User: A phenylalanine sits on a loop of the target, a putative HTH-type transcriptional regulator from Pseudomonadota, facing a helical minibinder of 65 residues.

The target sequence is: MSESPFRCGMEAVVDLVGGKWKLLILHHLHGATLRFSELRRILGNVSEKMLSQQLKELTIDGLVQRIDFKTVPPHVEYELTTLGLDLASSMKAICDWGNRNMDEIASIKRARTTPFAVEAS

The starting binder is: SENEEREELAKLYKELRKAIAEKEASLELYEEVRKNVMAFQEDPGIFDKVKERFEELLREVRALP

Folding the sequences together gives this model.
């Protein structure tokens, strides 16, 4: 008798790439091969330690590949594996939804952090 | 020099990957190009063979509609 650790495909995806940085990394590597510094610049507020750990996990999980061109000084880049590309391509519909609703999502975010100033009046 | 050749290969590889993405070329082509650069990483002595293949593929990809 086989038992899956996941109850559905969405649960499996969340376990694999849940969290902020992994999905963003896959997105920005879609169709690109990038150096660590280029990827960090694109992502913005990610620390070097955090990005290094995320890339390591994605590489171990077979979604990202590190390429060493064997130069001096070293020229190393990151790119998607075939599995990573398939996953990144599958996210297009979610990305499109986000783009269509970006203003509303921004409103929702602002509403979460607005304190009630009216109580004091 | 070998270093200059390796930097040339890096440029060619990135140009080829960009063209593949822009043309939405097949997954098999994507995988072939990736396998060749990984082979080069493990054995840089195959530089000429890999470069020639990448140049051929780049011409083919750019010819896609």

What kind of evidence is there?

Advisor: Every structure and binding effect here is computed, and none is measured. Each variant makes changes to the binder and is compared with the parent sequence, the best design so far.

User: The first variant combines Ala21Glu, Tyr30Glu, Glu31Asn and Phe40Lys. The original residues touch the target's Gly31, Leu80 and Leu85, Thr82, and Phe69, respectively. Would you expect this to help the binder engage?

Advisor: No, it should hinder engagement severely, and no reliable complex emerges. Charging three packing positions plausibly costs too much, though no single change can be blamed.

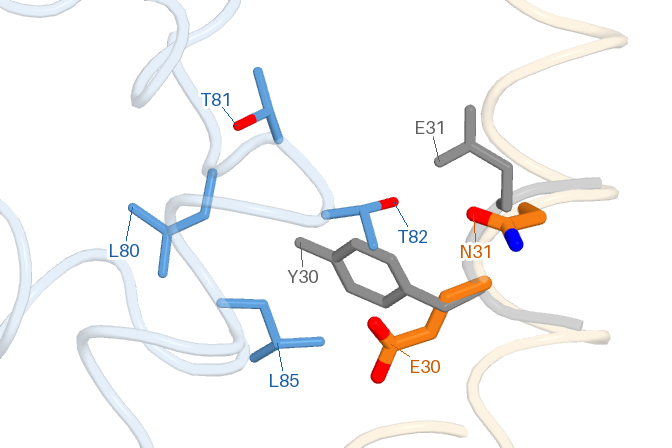
Tyr30Glu and Glu31Asn are overlaid on the parent's pose near the target's Leu80, Thr82 and Leu85, with old side chains gray, new ones orange and target residues blue. Each close-up shows one of several predicted models, with close polar atoms joined by dashes; the text follows the consensus of the predictions, so the two can differ.

User: The binder's Gln41 rests against the target's Asp68 and hydrogen bonds to its backbone. Does Gln41Glu leave binding intact?

Advisor: No, predicted binding is badly impaired, with no dependable pose. Glutamate cannot donate that hydrogen bond, and Asp68 may repel it.

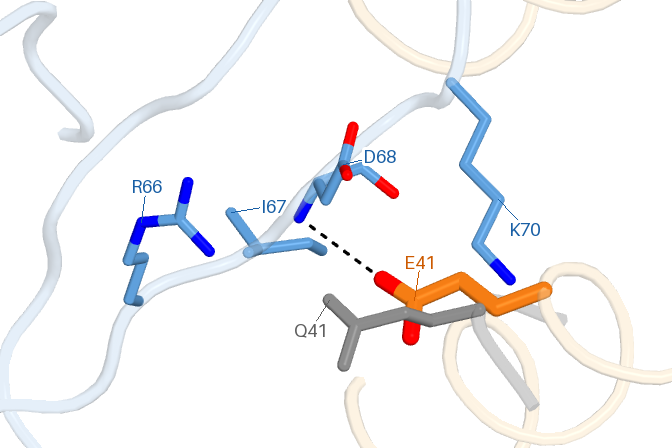
Gln41Glu is shown with the target's Ile67, Asp68 and Lys70.

User: Asn3, on the first helix, touches the target's Thr71 and hydrogen bonds to the Val72 backbone. Does Asn3Tyr make a weaker binder?

Advisor: Yes, weaker in the prediction. Tyrosine lies against both residues but loses the hydrogen bond, and the binder's Tyr30 loses its bond to the target's Leu80. The added packing apparently fails to compensate.

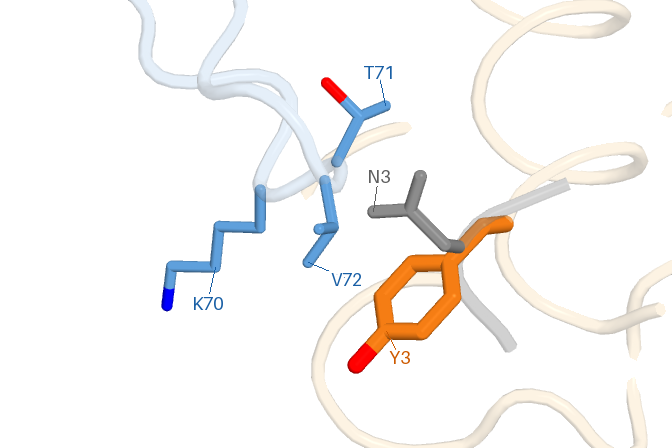
Asn3Tyr is shown with the target's Thr71 and Val72.

User: Back to Gln41 and its bond to the target's Asp68 backbone. Gln41Leu would impair recognition. True?

Advisor: True, predicted recognition suffers greatly, and the binder finds no convincing placement. Leucine also lacks a side-chain donor, which may matter in this parent sequence.

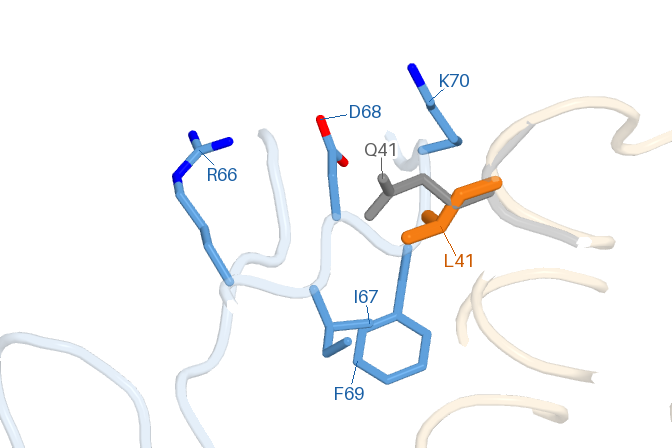
Gln41Leu is overlaid on the parent's pose near the target's Asp68, Phe69 and Lys70.

User: Ala10, on the first helix, sits against the target's Phe69. Would you expect Ala10Asn to help?

Advisor: No, it should hinder engagement greatly, and the model settles on no clear pose. A larger, polar side chain probably fits poorly against the ring and also favors a helix less.

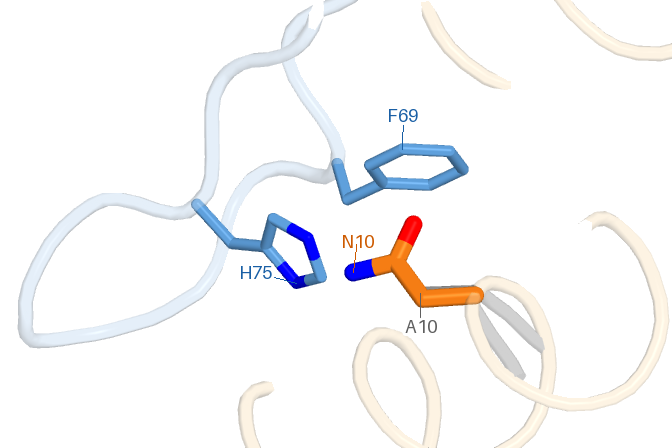
Ala10Asn is overlaid on the parent's pose near the target's Phe69 and His75.

User: Ala21, farther along that helix, touches the target's Gly31. Does Ala21Val leave binding intact?

Advisor: Yes, and it improves predicted binding. Valine reaches the target's His30 and Leu85 as well as Gly31, probably filling space that alanine leaves open. Other contacts shift too, with the binder's Arg34 gaining a salt bridge and Glu7 losing a hydrogen bond. Val21 joins the parent sequence.

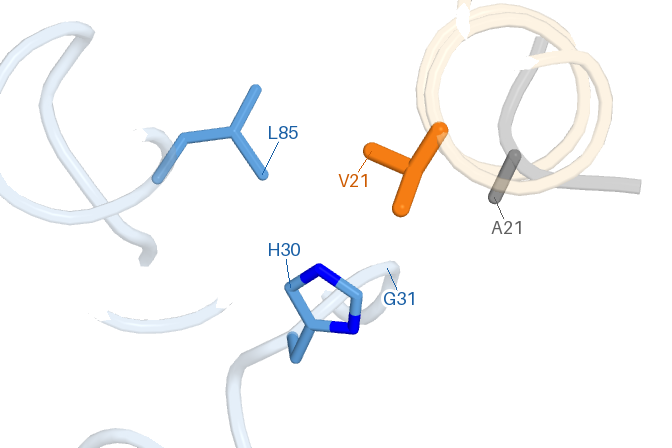
Ala21Val is shown with the target's His30, Gly31 and Leu85.

User: Next come Glu7Lys, Lys18Arg, Val37Met and Lys49Glu. The first three positions only graze the target's Thr71, Gly31 and Ile67, respectively, and Lys49 has no lasting contact. Is this a weaker binder?

Advisor: Yes, it is predicted to be much weaker, with no reliable complex. Such faint contacts do not explain the loss, and the four changes cannot be separated.

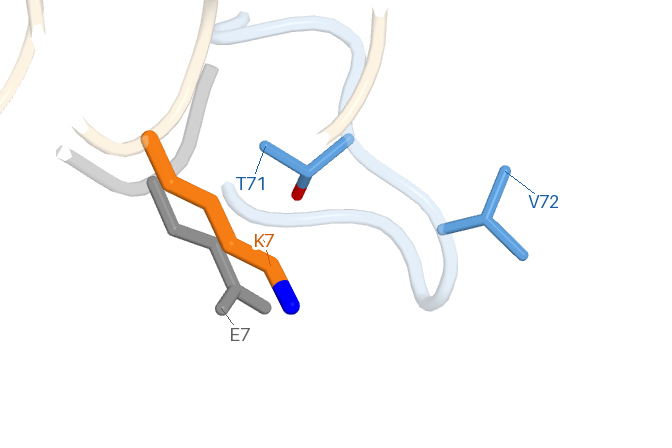
Glu7Lys is shown with the target's Thr71 and Val72.

User: Arg34, on the second helix, touches the target's Gln65, hydrogen bonds to the Arg66 backbone and forms a salt bridge with Glu79. Arg34His would impair recognition. True?

Advisor: Not true; recognition is predicted to improve. Histidine gives up the Arg66 and Glu79 links but packs against Gln65 and hydrogen bonds to it. The binder's Glu7, Lys14 and Leu27 also gain contacts, so the shorter side chain may let both helices settle better. His34 is carried forward.

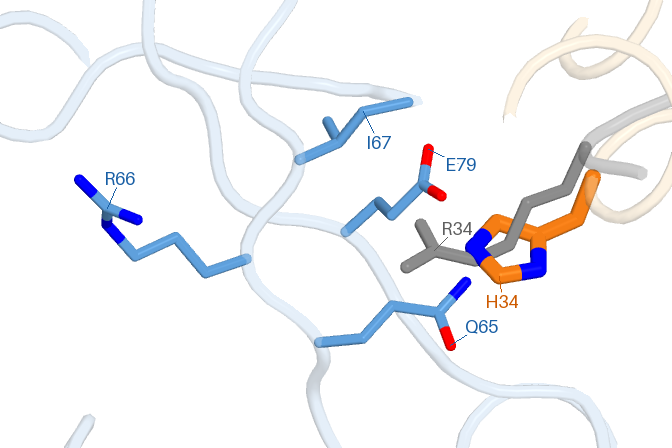
Arg34His is shown with the target's Gln65, Arg66 and Glu79.

User: Now take Glu31His, Val37Met, Gln41Leu and Phe47Tyr. Glu31 hydrogen bonds to the target's Thr82, Val37 brushes Ile67, Gln41 now lies against Phe69 and Lys70, and Phe47 has no stable target contact. Would you expect these to help?

Advisor: Yes, they should help, and all four are kept. His31 rests on Thr82, Met37 reaches Phe69, and Leu41 covers Phe69 and Lys70 while its backbone hydrogen bonds to Lys70. Tyr47 stays off the interface, and the binder's Glu42 gains a salt bridge to Lys70.

More nonpolar cover around Phe69 is a plausible reason, but no change earns individual credit. Gln41Leu alone fares badly in the starting sequence, so its effect seems to depend on its surroundings.

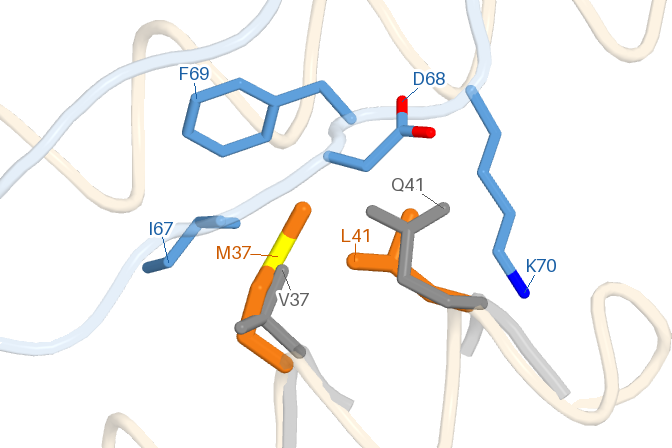
Gln41Leu and Val37Met are shown with the target's Ile67, Phe69 and Lys70.

User: Consider Lys18Arg, His34Arg, Asn36Glu and Met38Ala. Lys18 skims the target's Gly31, His34 bonds to Gln65, Asn36 makes no regular contact, and Met38 leans on Ile67. Does this set leave binding intact?

Advisor: No, it sharply impairs predicted binding. Arg18 still skims Gly31, and Glu36 stays clear. Arg34 keeps a hydrogen bond to Gln65 without the packing, and Ala38 no longer reaches Ile67. Thinner cover over this strand may be responsible.

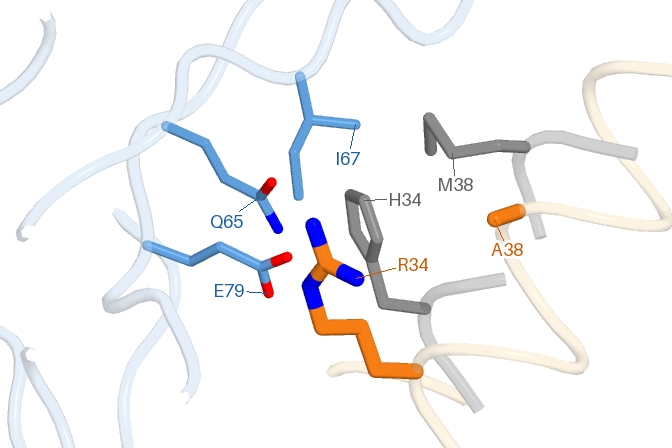
His34Arg and Met38Ala are shown with the target's Gln65, Ile67 and Glu79.

User: Glu42 forms a salt bridge with the target's Lys70. Does Glu42Gln make a weaker binder?

Advisor: No, predicted binding is about the same. Glutamine hardly reaches Lys70, while the binder's Arg6 gains a bond to that residue's backbone. The bridge seems dispensable, though the parent sequence keeps Glu42.

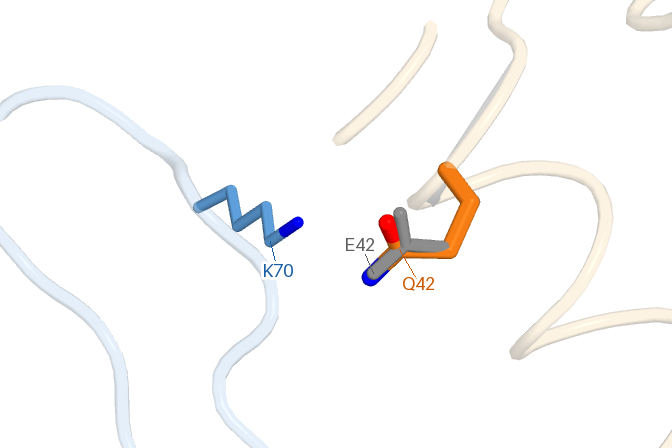
Glu42Gln is shown with the target's Lys70.

User: Leu27, early in the second helix, nestles against the target's Leu85 and Asp86. Leu27Pro would impair recognition. True?

Advisor: True, predicted recognition falls steeply, with no trustworthy pose. Proline likely forfeits leucine's reach and may distort the helix.

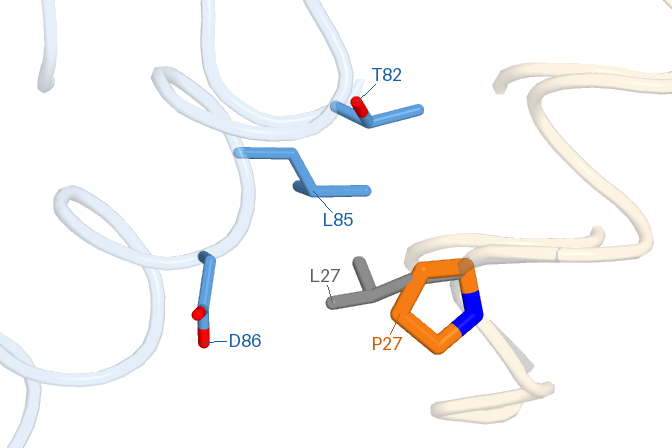
Leu27Pro is overlaid on the parent's pose near the target's Thr82, Leu85 and Asp86.

User: What about Glu7Lys, His34Arg, Tyr47Phe and Glu52Lys? Glu7 touches the target's Thr71, His34 bonds to Gln65, and the other two lie off the interface on the third helix. Would you expect them to help?

Advisor: No, they should strongly hinder engagement, and no clear pose forms. Glu7Lys and His34Arg each recur in poorly scoring combinations. That makes them suspects, but neither is tested alone in this parent sequence.

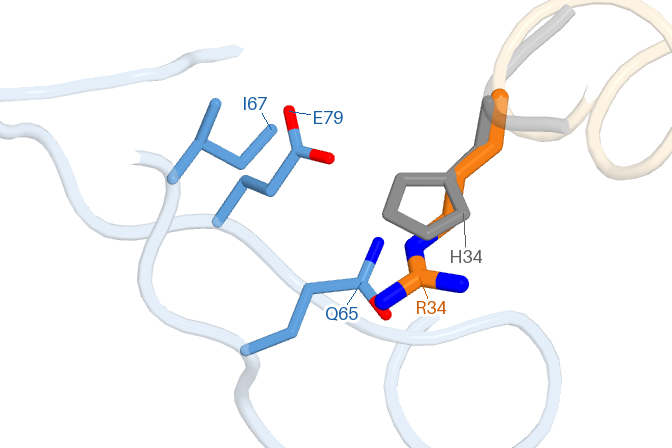
His34Arg is overlaid on the parent's pose near the target's Gln65, Ile67 and Glu79.

User: Asn3 now touches the target's Thr71 and Val72, still bonding to the Val72 backbone. Does Asn3Glu leave binding intact?

Advisor: No, predicted binding is much worse. Glutamate keeps the same contacts, so they do not explain the drop. Its charge or extra length may suit this loop poorly.

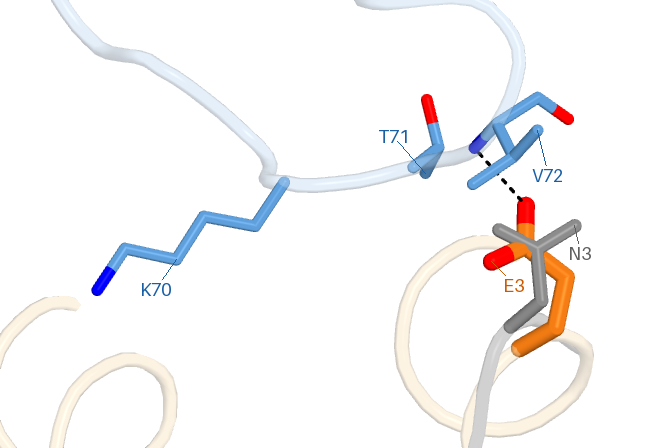
Asn3Glu is shown with the target's Lys70, Thr71 and Val72.

User: Glu7 rests against the target's Thr71. Does Glu7Met make a weaker binder?

Advisor: No, binding is essentially unchanged in the prediction. Methionine also rests on Thr71, although the binder's Asn3 loses touch with that residue. A negative charge seems unnecessary here, but with no gain, Glu7 stays.

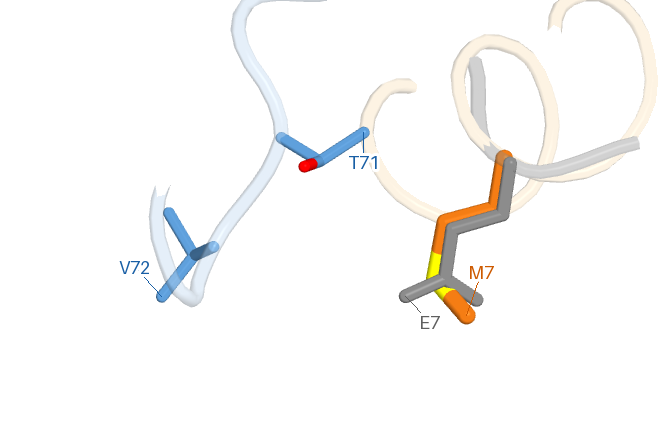
Glu7Met is shown with the target's Thr71 and Val72.

User: Take Asn3Glu, Glu28Ser, His31Glu and Leu41Lys. Asn3 holds the target's Thr71 and Val72, Glu28 has no lasting contact, His31 touches Thr82, and Leu41 covers Phe69 and Lys70. This set would impair recognition. True?

Advisor: True, predicted recognition is greatly impaired. Glu3 keeps its hydrogen bond but stops packing against Val72, Ser28 stays clear, and Glu31 bonds to Thr82. Lys41 bonds to the Asp68 backbone and leaves Phe69, while the binder's Glu42 loses its salt bridge. Asn3Glu is very damaging alone, so the others' share is uncertain.

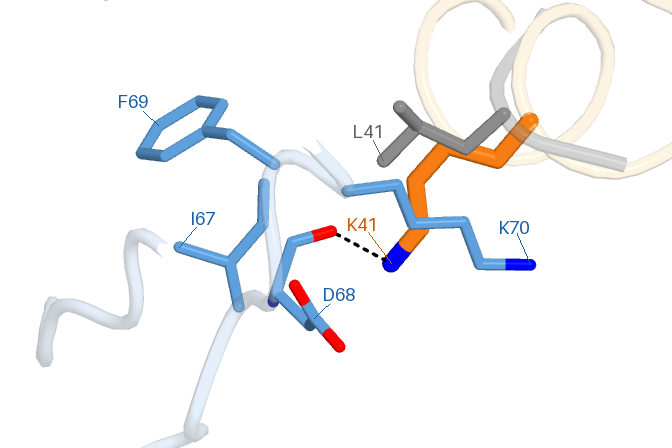
Leu41Lys is shown with the target's Asp68, Phe69 and Lys70.

User: Which design is best overall?

Advisor: The one carrying Ala21Val, Glu31His, Arg34His, Val37Met, Gln41Leu and Phe47Tyr. It is predicted to bind far better than the start, with a confidently modelled interface.

Its sequence is: SENEEREELAKLYKELRKAIVEKEASLELYHEVHKNMMAFLEDPGIYDKVKERFEELLREVRALP

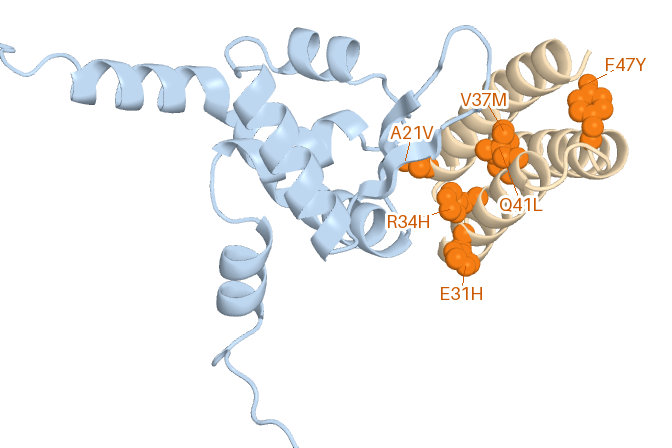
The whole final complex is shown with the target pale blue, the binder pale orange and the side chains that differ from the start as orange spheres.

User: What does this target want from a binder?

Advisor: The predictions favor nonpolar cover on two patches. Around the target's Phe69 and Ile67, the binder supplies a small Ala10 alongside Tyr13, Met37, Met38 and Leu41, though the last three are supported only in combinations. Around the target's Leu85, it supplies Val21, Leu27 and Tyr30.

For polar contacts, the predictions favor the binder's Asn3 at the target's Val72 backbone, and histidine over arginine at position 34, facing the target's Gln65. The binder's Lys14 and Arg17 pair with the target's Glu77 and Glu79, but no variant tests them. Binder position 7 tolerates methionine, and 42 tolerates glutamine.

The predictions disfavor tyrosine or glutamate at binder position 3, asparagine at 10, proline at 27 and, in the starting sequence, glutamate at 41. Lysine at 7 and new charges on the nonpolar patches also call for caution, though that evidence comes from combined changes.